# Designing a minibinder against head completion nuclease

The target is head completion nuclease, or possibly one domain of it.

Target sequence: MTLPLPSNGKKFKQGIFKPKNLKKYVGQQPIRYLSAWELKFFRWADENPNVVEWASESVIIPYVSPLDHKVHRYYTDGVVAVREGDGVIRKYIIEIKPSAQTVLPVKGKKRMSTMVYETARYAQNQAKWEAARKYAAKHGYEFIILTEKELGV

Its site combines a helical surface, running from Met112 to Lys134, with strand and loop residues that include Val64, Pro66, His69, Leu104 and Lys107.

The binder is a helical protein of 84 residues, and it starts as: MSEELKRLREEQLKSFKEFMDLVKRFAERYDEGIGEEAERKADELLRRSREVAMESASPFAIFVKIFKELVKRFREEYKKERRQ

Computed backbone of the complex, before any changes:
């Protein structure tokens, strides 16, 4: 079953995030979250004393989609600069994704045509993320994916 | 863009479409010969990608590796079921 937009709130949680520590935020305002997972990340970044800077949707990465051979834009979920235990500030580009979508789809009882479709979506994500890793390395970032495991959801 | 670069990109796209056609045919109806050809085509595309571009992160190479793995897993599952 597909929830409509706007939903009655069951599958989408969205709104405007108002930081307690606005000085750390270096992105665009208003700060809009489109999921409960984004909201949880924003709260972590805002409230964590070791996070020195963060932004939502501030890095746009071009990549070539293998499906149509065209340049597409990948809007990452966020960036964060964190003071770590060795005293070094490290910068991260953030993608938020369910862990099931970070591995090859499991066939189970699915038709092979469904598997091809889901595998194409997975492959497109892998291409986006490879472009993101290259971008991150070039600009002094590390690209990381936060799943339900890291977010505690 | 240079004429040679344009030609290489067109050749790569054409070869990729041929590979994906094999994958789609294999997905519609299991055929061991088509499955074997799909994997062989994937190996050839990956080999040529390493020889020409030296760029391991080519979007086509990523896609080809992933779909080769899908075909390989389906062939393995099919053969395992028949051995039962």
């Amino acid at each position: 079953m597909t929830l409509p937009l706007p939903s009655n709130g069951k599958k989408f949680k969205q709104g405007i995030f108002k930081p307690k520590n606005l000085k750390k935020y270096v992105g665009q305002q208003p700060i809009r979250y489109l999921s409960a997972w984004e909201l949880k990340f924003f709260r972590w970044a805002d409230e964590n004393p070791n996070v020195v800077e963060w932004a939502s949707e501030s890095v746009i990465i071009p990549y070539v989609s293998p499906l149509d051979h065209k340049v597409h834009r990948y809007y990452t979920d966020g960036v964060v600069a964190v003071r770590e235990g060795d005293g070094v500030i490290r910068k991260y580009i953030i993608e938020i994704k369910p862990s099931a979508q970070t591995v090859l789809p499991v066939k189970g009882k699915k038709r092979m045509s469904t598997m091809v479709y889901e595998t194409a979506r997975y492959a497109q994500n892998q291409a986006k993320w490879e472009a993101a890793r290259k971008y991150a390395a070039k600009h002094g970032y590390e690209f990381i994916i936060l799943t339900e495991k890291e977010l505690g959801v | 863009m240079s004429e040679e670069l344009k030609r290489l990109r067109e050749e790569q796209l054409k070869s990729f479409k041929e590979f994906m056609d094999l994958v789609k045919r294999f997905a519609e109806r299991y055929d061991e010969g088509i499955g074997e050809e799909a994997e062989r085509k994937a190996d050839e595309l990956l080999r040529r990608s390493r020889e020409v571009a030296m760029e391991s992160a080519s979007p086509f190479a990523i896609f080809v590796k992933i779909f080769k793995e899908l075909v390989k897993r389906f062939r393995e599952e099919y053969k395992k079921e028949r051995r039962q």

All structures and effects on binding here are computed predictions, not measurements. Every swap is made in the binder, starting from the best design so far.

## Ala57→Gln + Phe67→His

Consider Ala57→Gln + Phe67→His, which is predicted to worsen binding sharply. Both sit in helix 3, where Ala57 touches target Glu130 and Phe67 lies against target Val116, Thr119 and Ala120. The candidate has no reliable bound structure. Polar histidine may suit that greasy patch poorly, though either swap could be responsible.

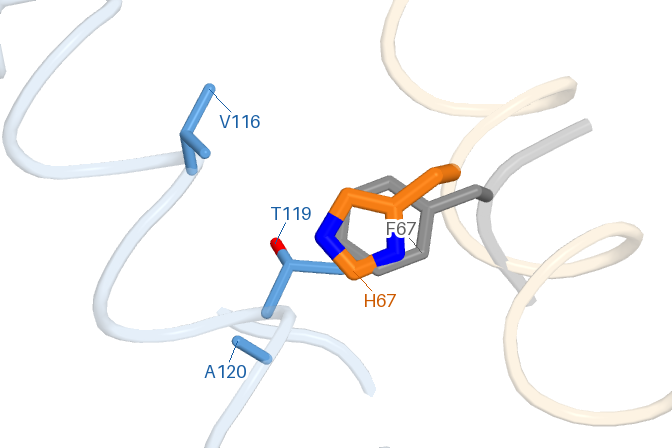
Phe67→His beside target Val116, Thr119 and Ala120, with the old side chain gray, the new one orange and target residues blue. Dashes in these pictures mark polar contacts in a single prediction; the description keeps to bonds found in a majority of the models.

## Glu55→Trp + Phe74→Leu

With Glu55→Trp + Phe74→Leu, the modelled association deteriorates. In helix 3, Glu55 grazes target Lys134, while tryptophan finds no steady partner. Leu74 keeps the phenylalanine's contacts with target Lys107 and Met112. Elsewhere, binder Glu69 gains target Leu104, but Leu13 loses target His69 and Leu70 loses target Val116. The smaller leucine may seat the helix less well.

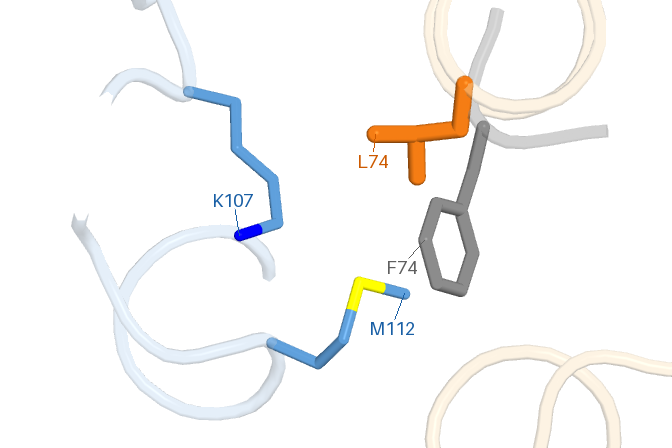
Phe74→Leu beside target Lys107 and Met112.

## Glu55→Gln + Phe74→Ala

Predicted affinity after Glu55→Gln + Phe74→Ala stands far below that of the best design so far. No dependable docking emerges. Alanine removes the ring that meets target Lys107 and Met112. Together with the leucine result, this suggests that position 74 needs bulk, although position 55 also loses its charge both times.

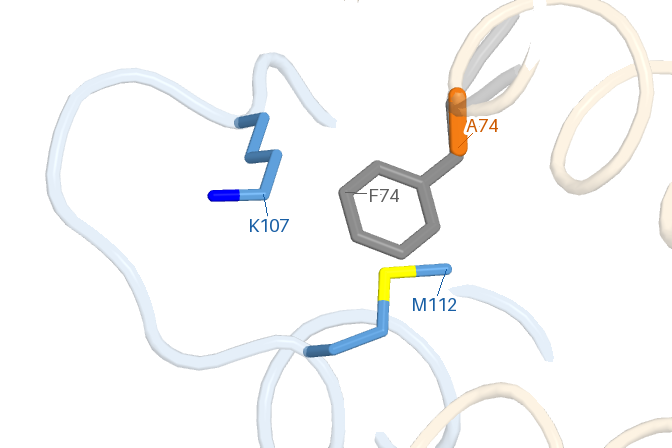
Phe74→Ala, laid onto the earlier design's pose, beside target Lys107 and Met112.

## Ala57→Gly + Phe63→Ala

After Ala57→Gly + Phe63→Ala, the binder is expected to hold the target more tightly than the best design so far. Gly57 now only brushes target Glu130. Ala63, in helix 3, keeps target Pro66 but gives up Ala123. Lost contacts do not explain a gain, but smaller side chains may let the helix settle more comfortably. Both swaps carry forward.

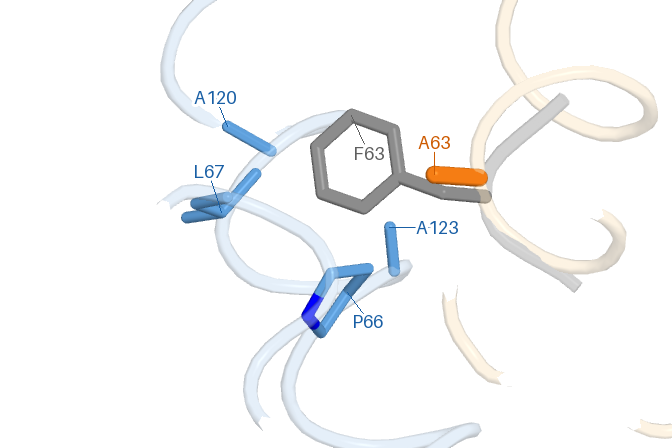
Phe63→Ala among target Pro66, Leu67, Ala120 and Ala123.

## Leu13→Ile + Pro59→Ser

Leu13→Ile + Pro59→Ser improves predicted binding. In helix 1, isoleucine meets target His69 just as leucine does. Near the start of helix 3, Pro59 rests on target Val64 and Pro66. Serine gives up Pro66, stays against Val64 and hydrogen bonds to its backbone, which proline cannot do. That bond is a plausible source of the gain, and both swaps are kept.

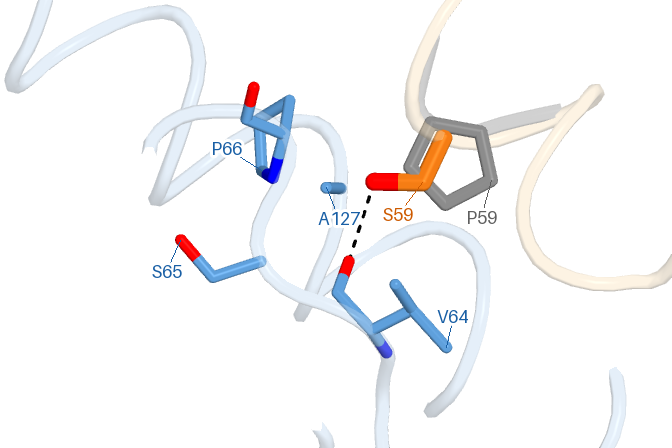
Pro59→Ser beside target Val64, Ser65, Pro66 and Ala127.

## Ser59→Gln + Leu70→Asn

Consider Ser59→Gln + Leu70→Asn, which greatly weakens computed binding. The candidate cannot be placed with confidence. Glutamine may be too long to reproduce serine's bond to target Val64. Asparagine puts a polar amide where Leu70, in helix 3, nestles among target Met112, Met115, Val116 and Thr119.

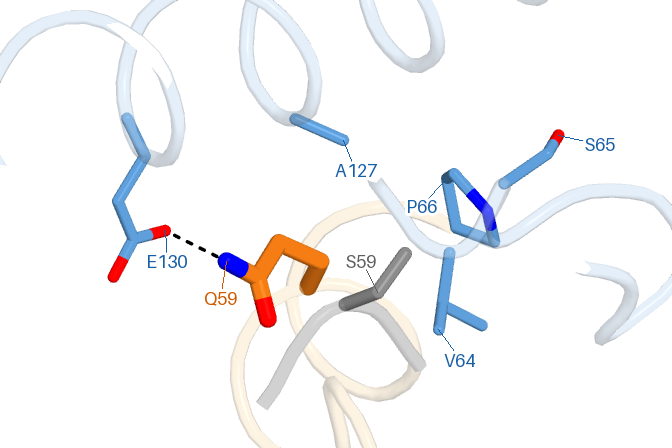
Ser59→Gln near target Val64, Ser65, Pro66, Ala127 and Glu130.

## Ala27→Lys + Ser59→Glu

With Ala27→Lys + Ser59→Glu, the predicted association falls off steeply. Ala27, in helix 1, touches target Met112, and Ser59 bonds to target Val64. Both become long and charged, and no convincing complex forms. Crowding or buried charge at either position could explain this.

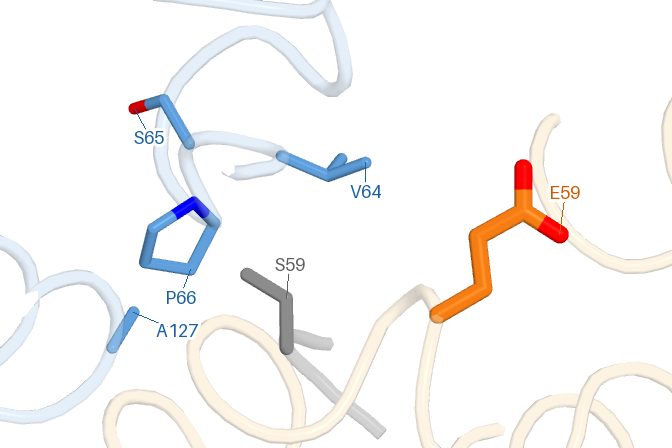
Ser59→Glu, laid onto the earlier design's pose, near target Val64, Ser65, Pro66 and Ala127.

## Glu55→Val + Ala63→Gln

Computed affinity after Glu55→Val + Ala63→Gln lies well below that of the best design so far. Position 55 has no steady contact before or after, and Gln63 touches target Pro66 as alanine does. Binder Ser58 even gains a hydrogen bond to target Lys134. The contacts leave the drop unexplained.

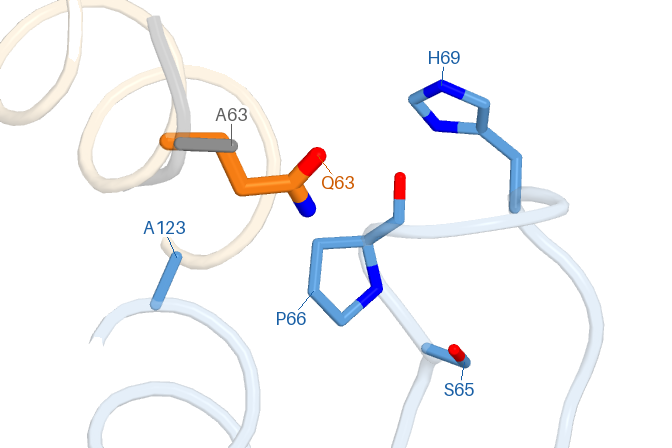
Ala63→Gln near target Ser65, Pro66, His69 and Ala123.

## Ala63→Gln + Glu81→Met

After Ala63→Gln + Glu81→Met, the binder is predicted to hold on much more loosely than the best design so far. Its placement becomes uncertain. Glu81, at the end of helix 3, has no lasting contact to lose, so suspicion falls on the polar glutamine facing target Pro66.

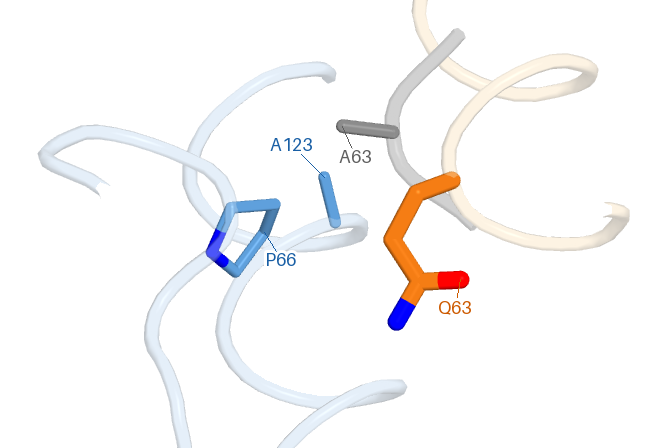
Ala63→Gln beside target Pro66 and Ala123.

## Ala53→Gly + Glu81→Met

Ala53→Gly + Glu81→Met strengthens modelled binding. Loop position 53 has no steady target contact either way, while Met81 now lightly touches target Met112. Binder Phe74 gains target Met115 and Val116, Glu77 gains target Lys107, and Leu70 loses target Met112. A more flexible loop or a greasier helix end may allow this shift. Both swaps carry forward, and methionine's presence here further implicates Gln63 in the previous result.

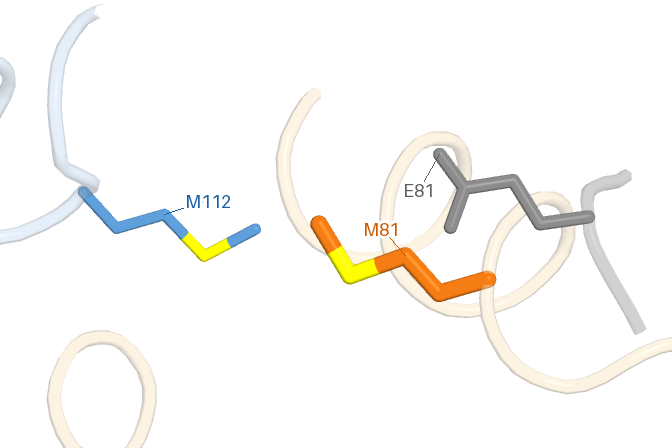
Glu81→Met beside target Met112, with the old binder laid onto the new pose.

## Ile62→Val + Phe67→Leu

Consider Ile62→Val + Phe67→Leu, which is expected to impair binding severely. Ile62, in helix 3, lies against target Gln126 and Glu130, and Phe67 covers target Thr119 and Ala120. The candidate has no trustworthy bound arrangement. Both replacements are hydrophobic but smaller, so they may leave gaps.

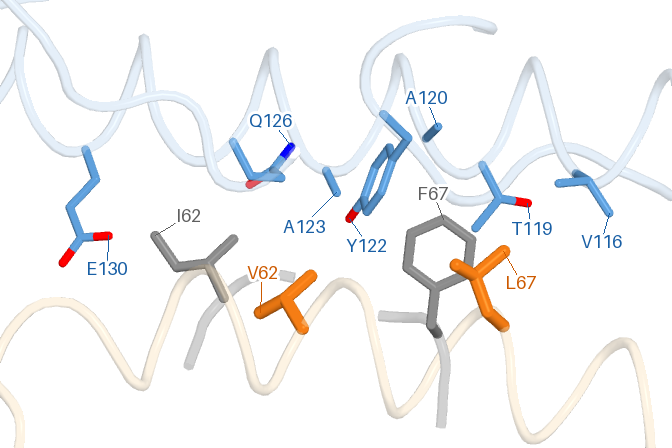
Phe67→Leu and Ile62→Val along target Val116, Thr119, Ala120, Tyr122, Ala123, Gln126 and Glu130.

## Ser56→Val + Ala63→Gln

With Ser56→Val + Ala63→Gln, the computed association deteriorates greatly. In helix 3, Ser56 has no steady partner, whereas valine skims target Val64. Gln63 adds target Ala123 to Pro66. Binder Ile62 trades target Gln126 for Ala127, Phe67 gains target Val116, and Phe74 gains target Lys107. Binder Ile13 and Phe16 both lose target His69, suggesting that glutamine displaces helix 1.

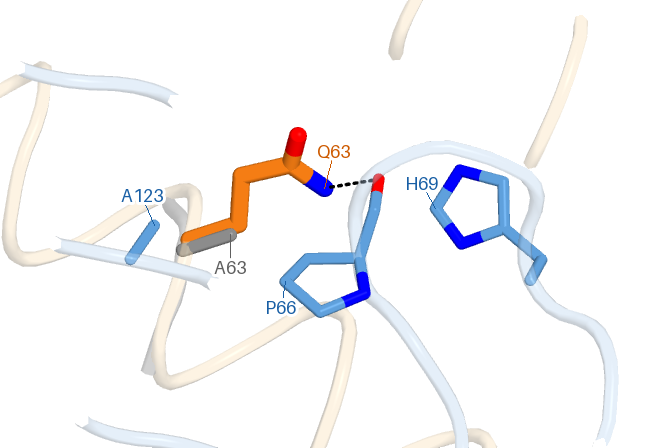
Ala63→Gln near target Pro66, His69 and Ala123.

## Leu46→Ile + Phe67→Leu

Expected affinity after Leu46→Ile + Phe67→Leu falls far short of that of the best design so far. No reliable complex is found. Leu46, in helix 2, has no steady target contact, so the likelier cause is losing the ring over target Thr119 and Ala120, though an effect on the binder's fold remains possible.

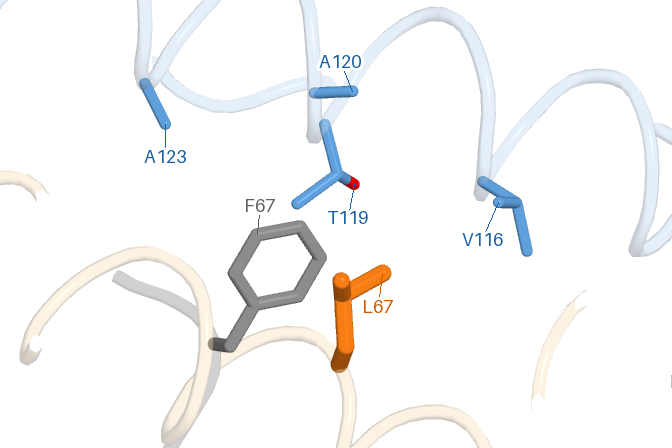
Phe67→Leu beside target Val116, Thr119, Ala120 and Ala123.

## Ile62→Val + Ala63→Gln

After Ile62→Val + Ala63→Gln, the modelled grip is far looser than that of the best design so far. Val62 loses isoleucine's contacts with target Gln126 and Glu130, and binder Ile66 also loses target Gln126. Gln63 still meets target Pro66. Valine may be too short, or glutamine may prop the helices apart.

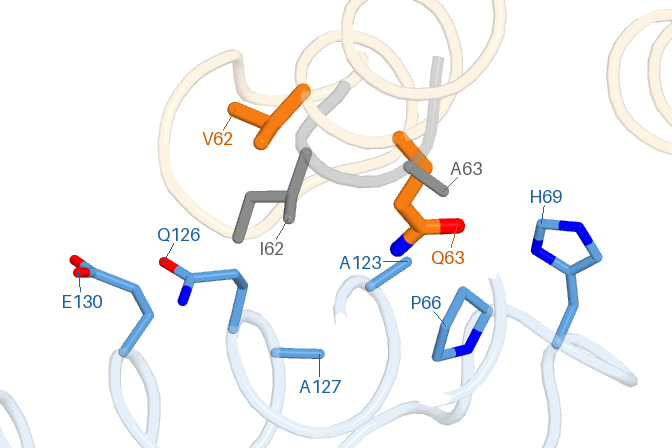
Ala63→Gln and Ile62→Val near target Pro66, His69, Ala123, Gln126, Ala127 and Glu130.

## Glu55→Val + Ala63→Gln, with Gly53 and Met81 present

Glu55→Val + Ala63→Gln markedly weakens predicted binding on this background too. Position 55 stays unengaged and Gln63 keeps target Pro66. Binder Ser58 gains a hydrogen bond to target Glu130, while Ile62 loses target Gln126. The new bond apparently cannot offset the cost of the swaps.

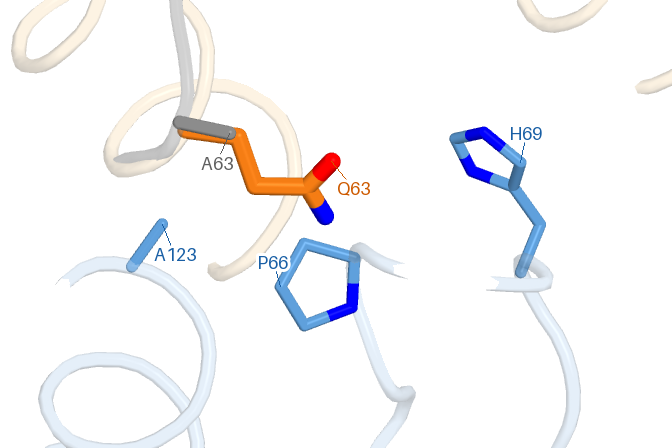
Ala63→Gln beside target Pro66, His69 and Ala123.

## Phe60→Val + Ala63→Gln

Consider Phe60→Val + Ala63→Gln, which is predicted to worsen binding. In helix 3, Phe60 grazes target His69, whereas valine rests on target Pro66. Gln63 reaches target Ala123 as well as Pro66. Binder Arg9 gains target His69 as Phe16 loses it, and Ile13 gains target Leu67 and Asp68. The penalty is milder than in the other Gln63 candidates, perhaps because the smaller neighbor makes room.

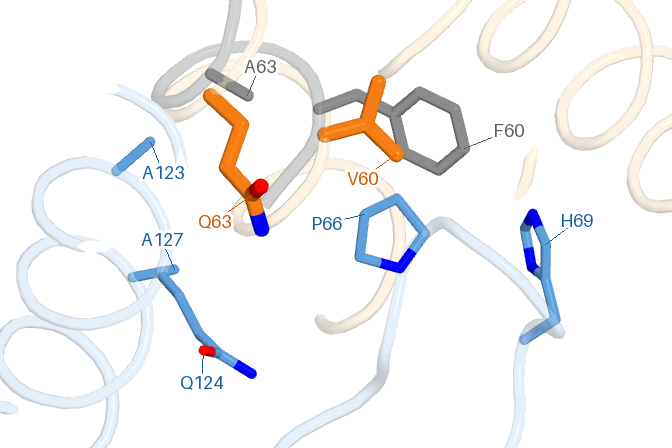
Ala63→Gln and Phe60→Val near target Pro66, His69, Ala123, Gln124 and Ala127.

## The resulting design

The best design overall carries Leu13→Ile + Ala53→Gly + Ala57→Gly + Pro59→Ser + Phe63→Ala + Glu81→Met. It is predicted to bind far better than the start, with a confidently modelled interface.

Final sequence: MSEELKRLREEQIKSFKEFMDLVKRFAERYDEGIGEEAERKADELLRRSREVGMESGSSFAIAVKIFKELVKRFREEYKKMRRQ

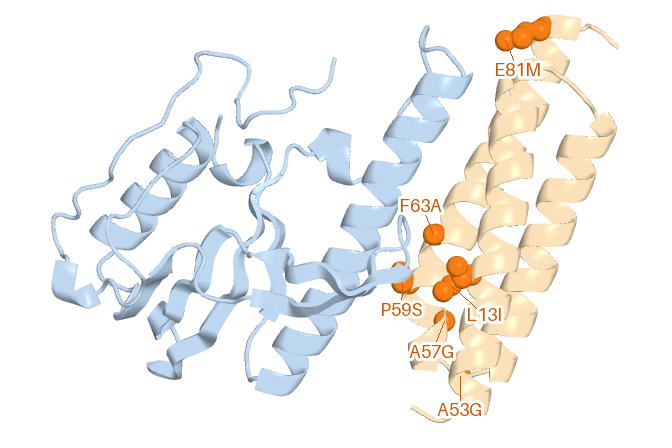
The final complex, with the target pale blue, the binder pale orange and side chains that differ from the start as orange spheres.

## What this target wants

The predictions favor a hydrophobic stripe along binder helix 3. Ile62 and Ile66 meet the target around Gln126, while Phe67, Leu70 and Phe74 cover its surface from Met112 to Ala120. Binder Arg73 and Glu77 reach target Leu104 and Lys107, and Tyr78 rests on target Met112. From helix 1, Ile13 and Phe16 meet target His69, and Ala27 touches target Met112.

Near the start of helix 3, the predictions favor small side chains: Gly57, Ala63 against target Pro66, and Ser59 bonded to the backbone of target Val64. Binder Ser58 adds a hydrogen bond to target Lys134. Gly53 and Met81 are favored as a pair.

The predictions argue against glutamine at binder position 63, long polar or charged residues at 27 and 59, and smaller or more polar residues at 62, 67, 70 and 74. Since every swap comes with a partner, the recurring patterns at 63 and 67 are the firmest lessons.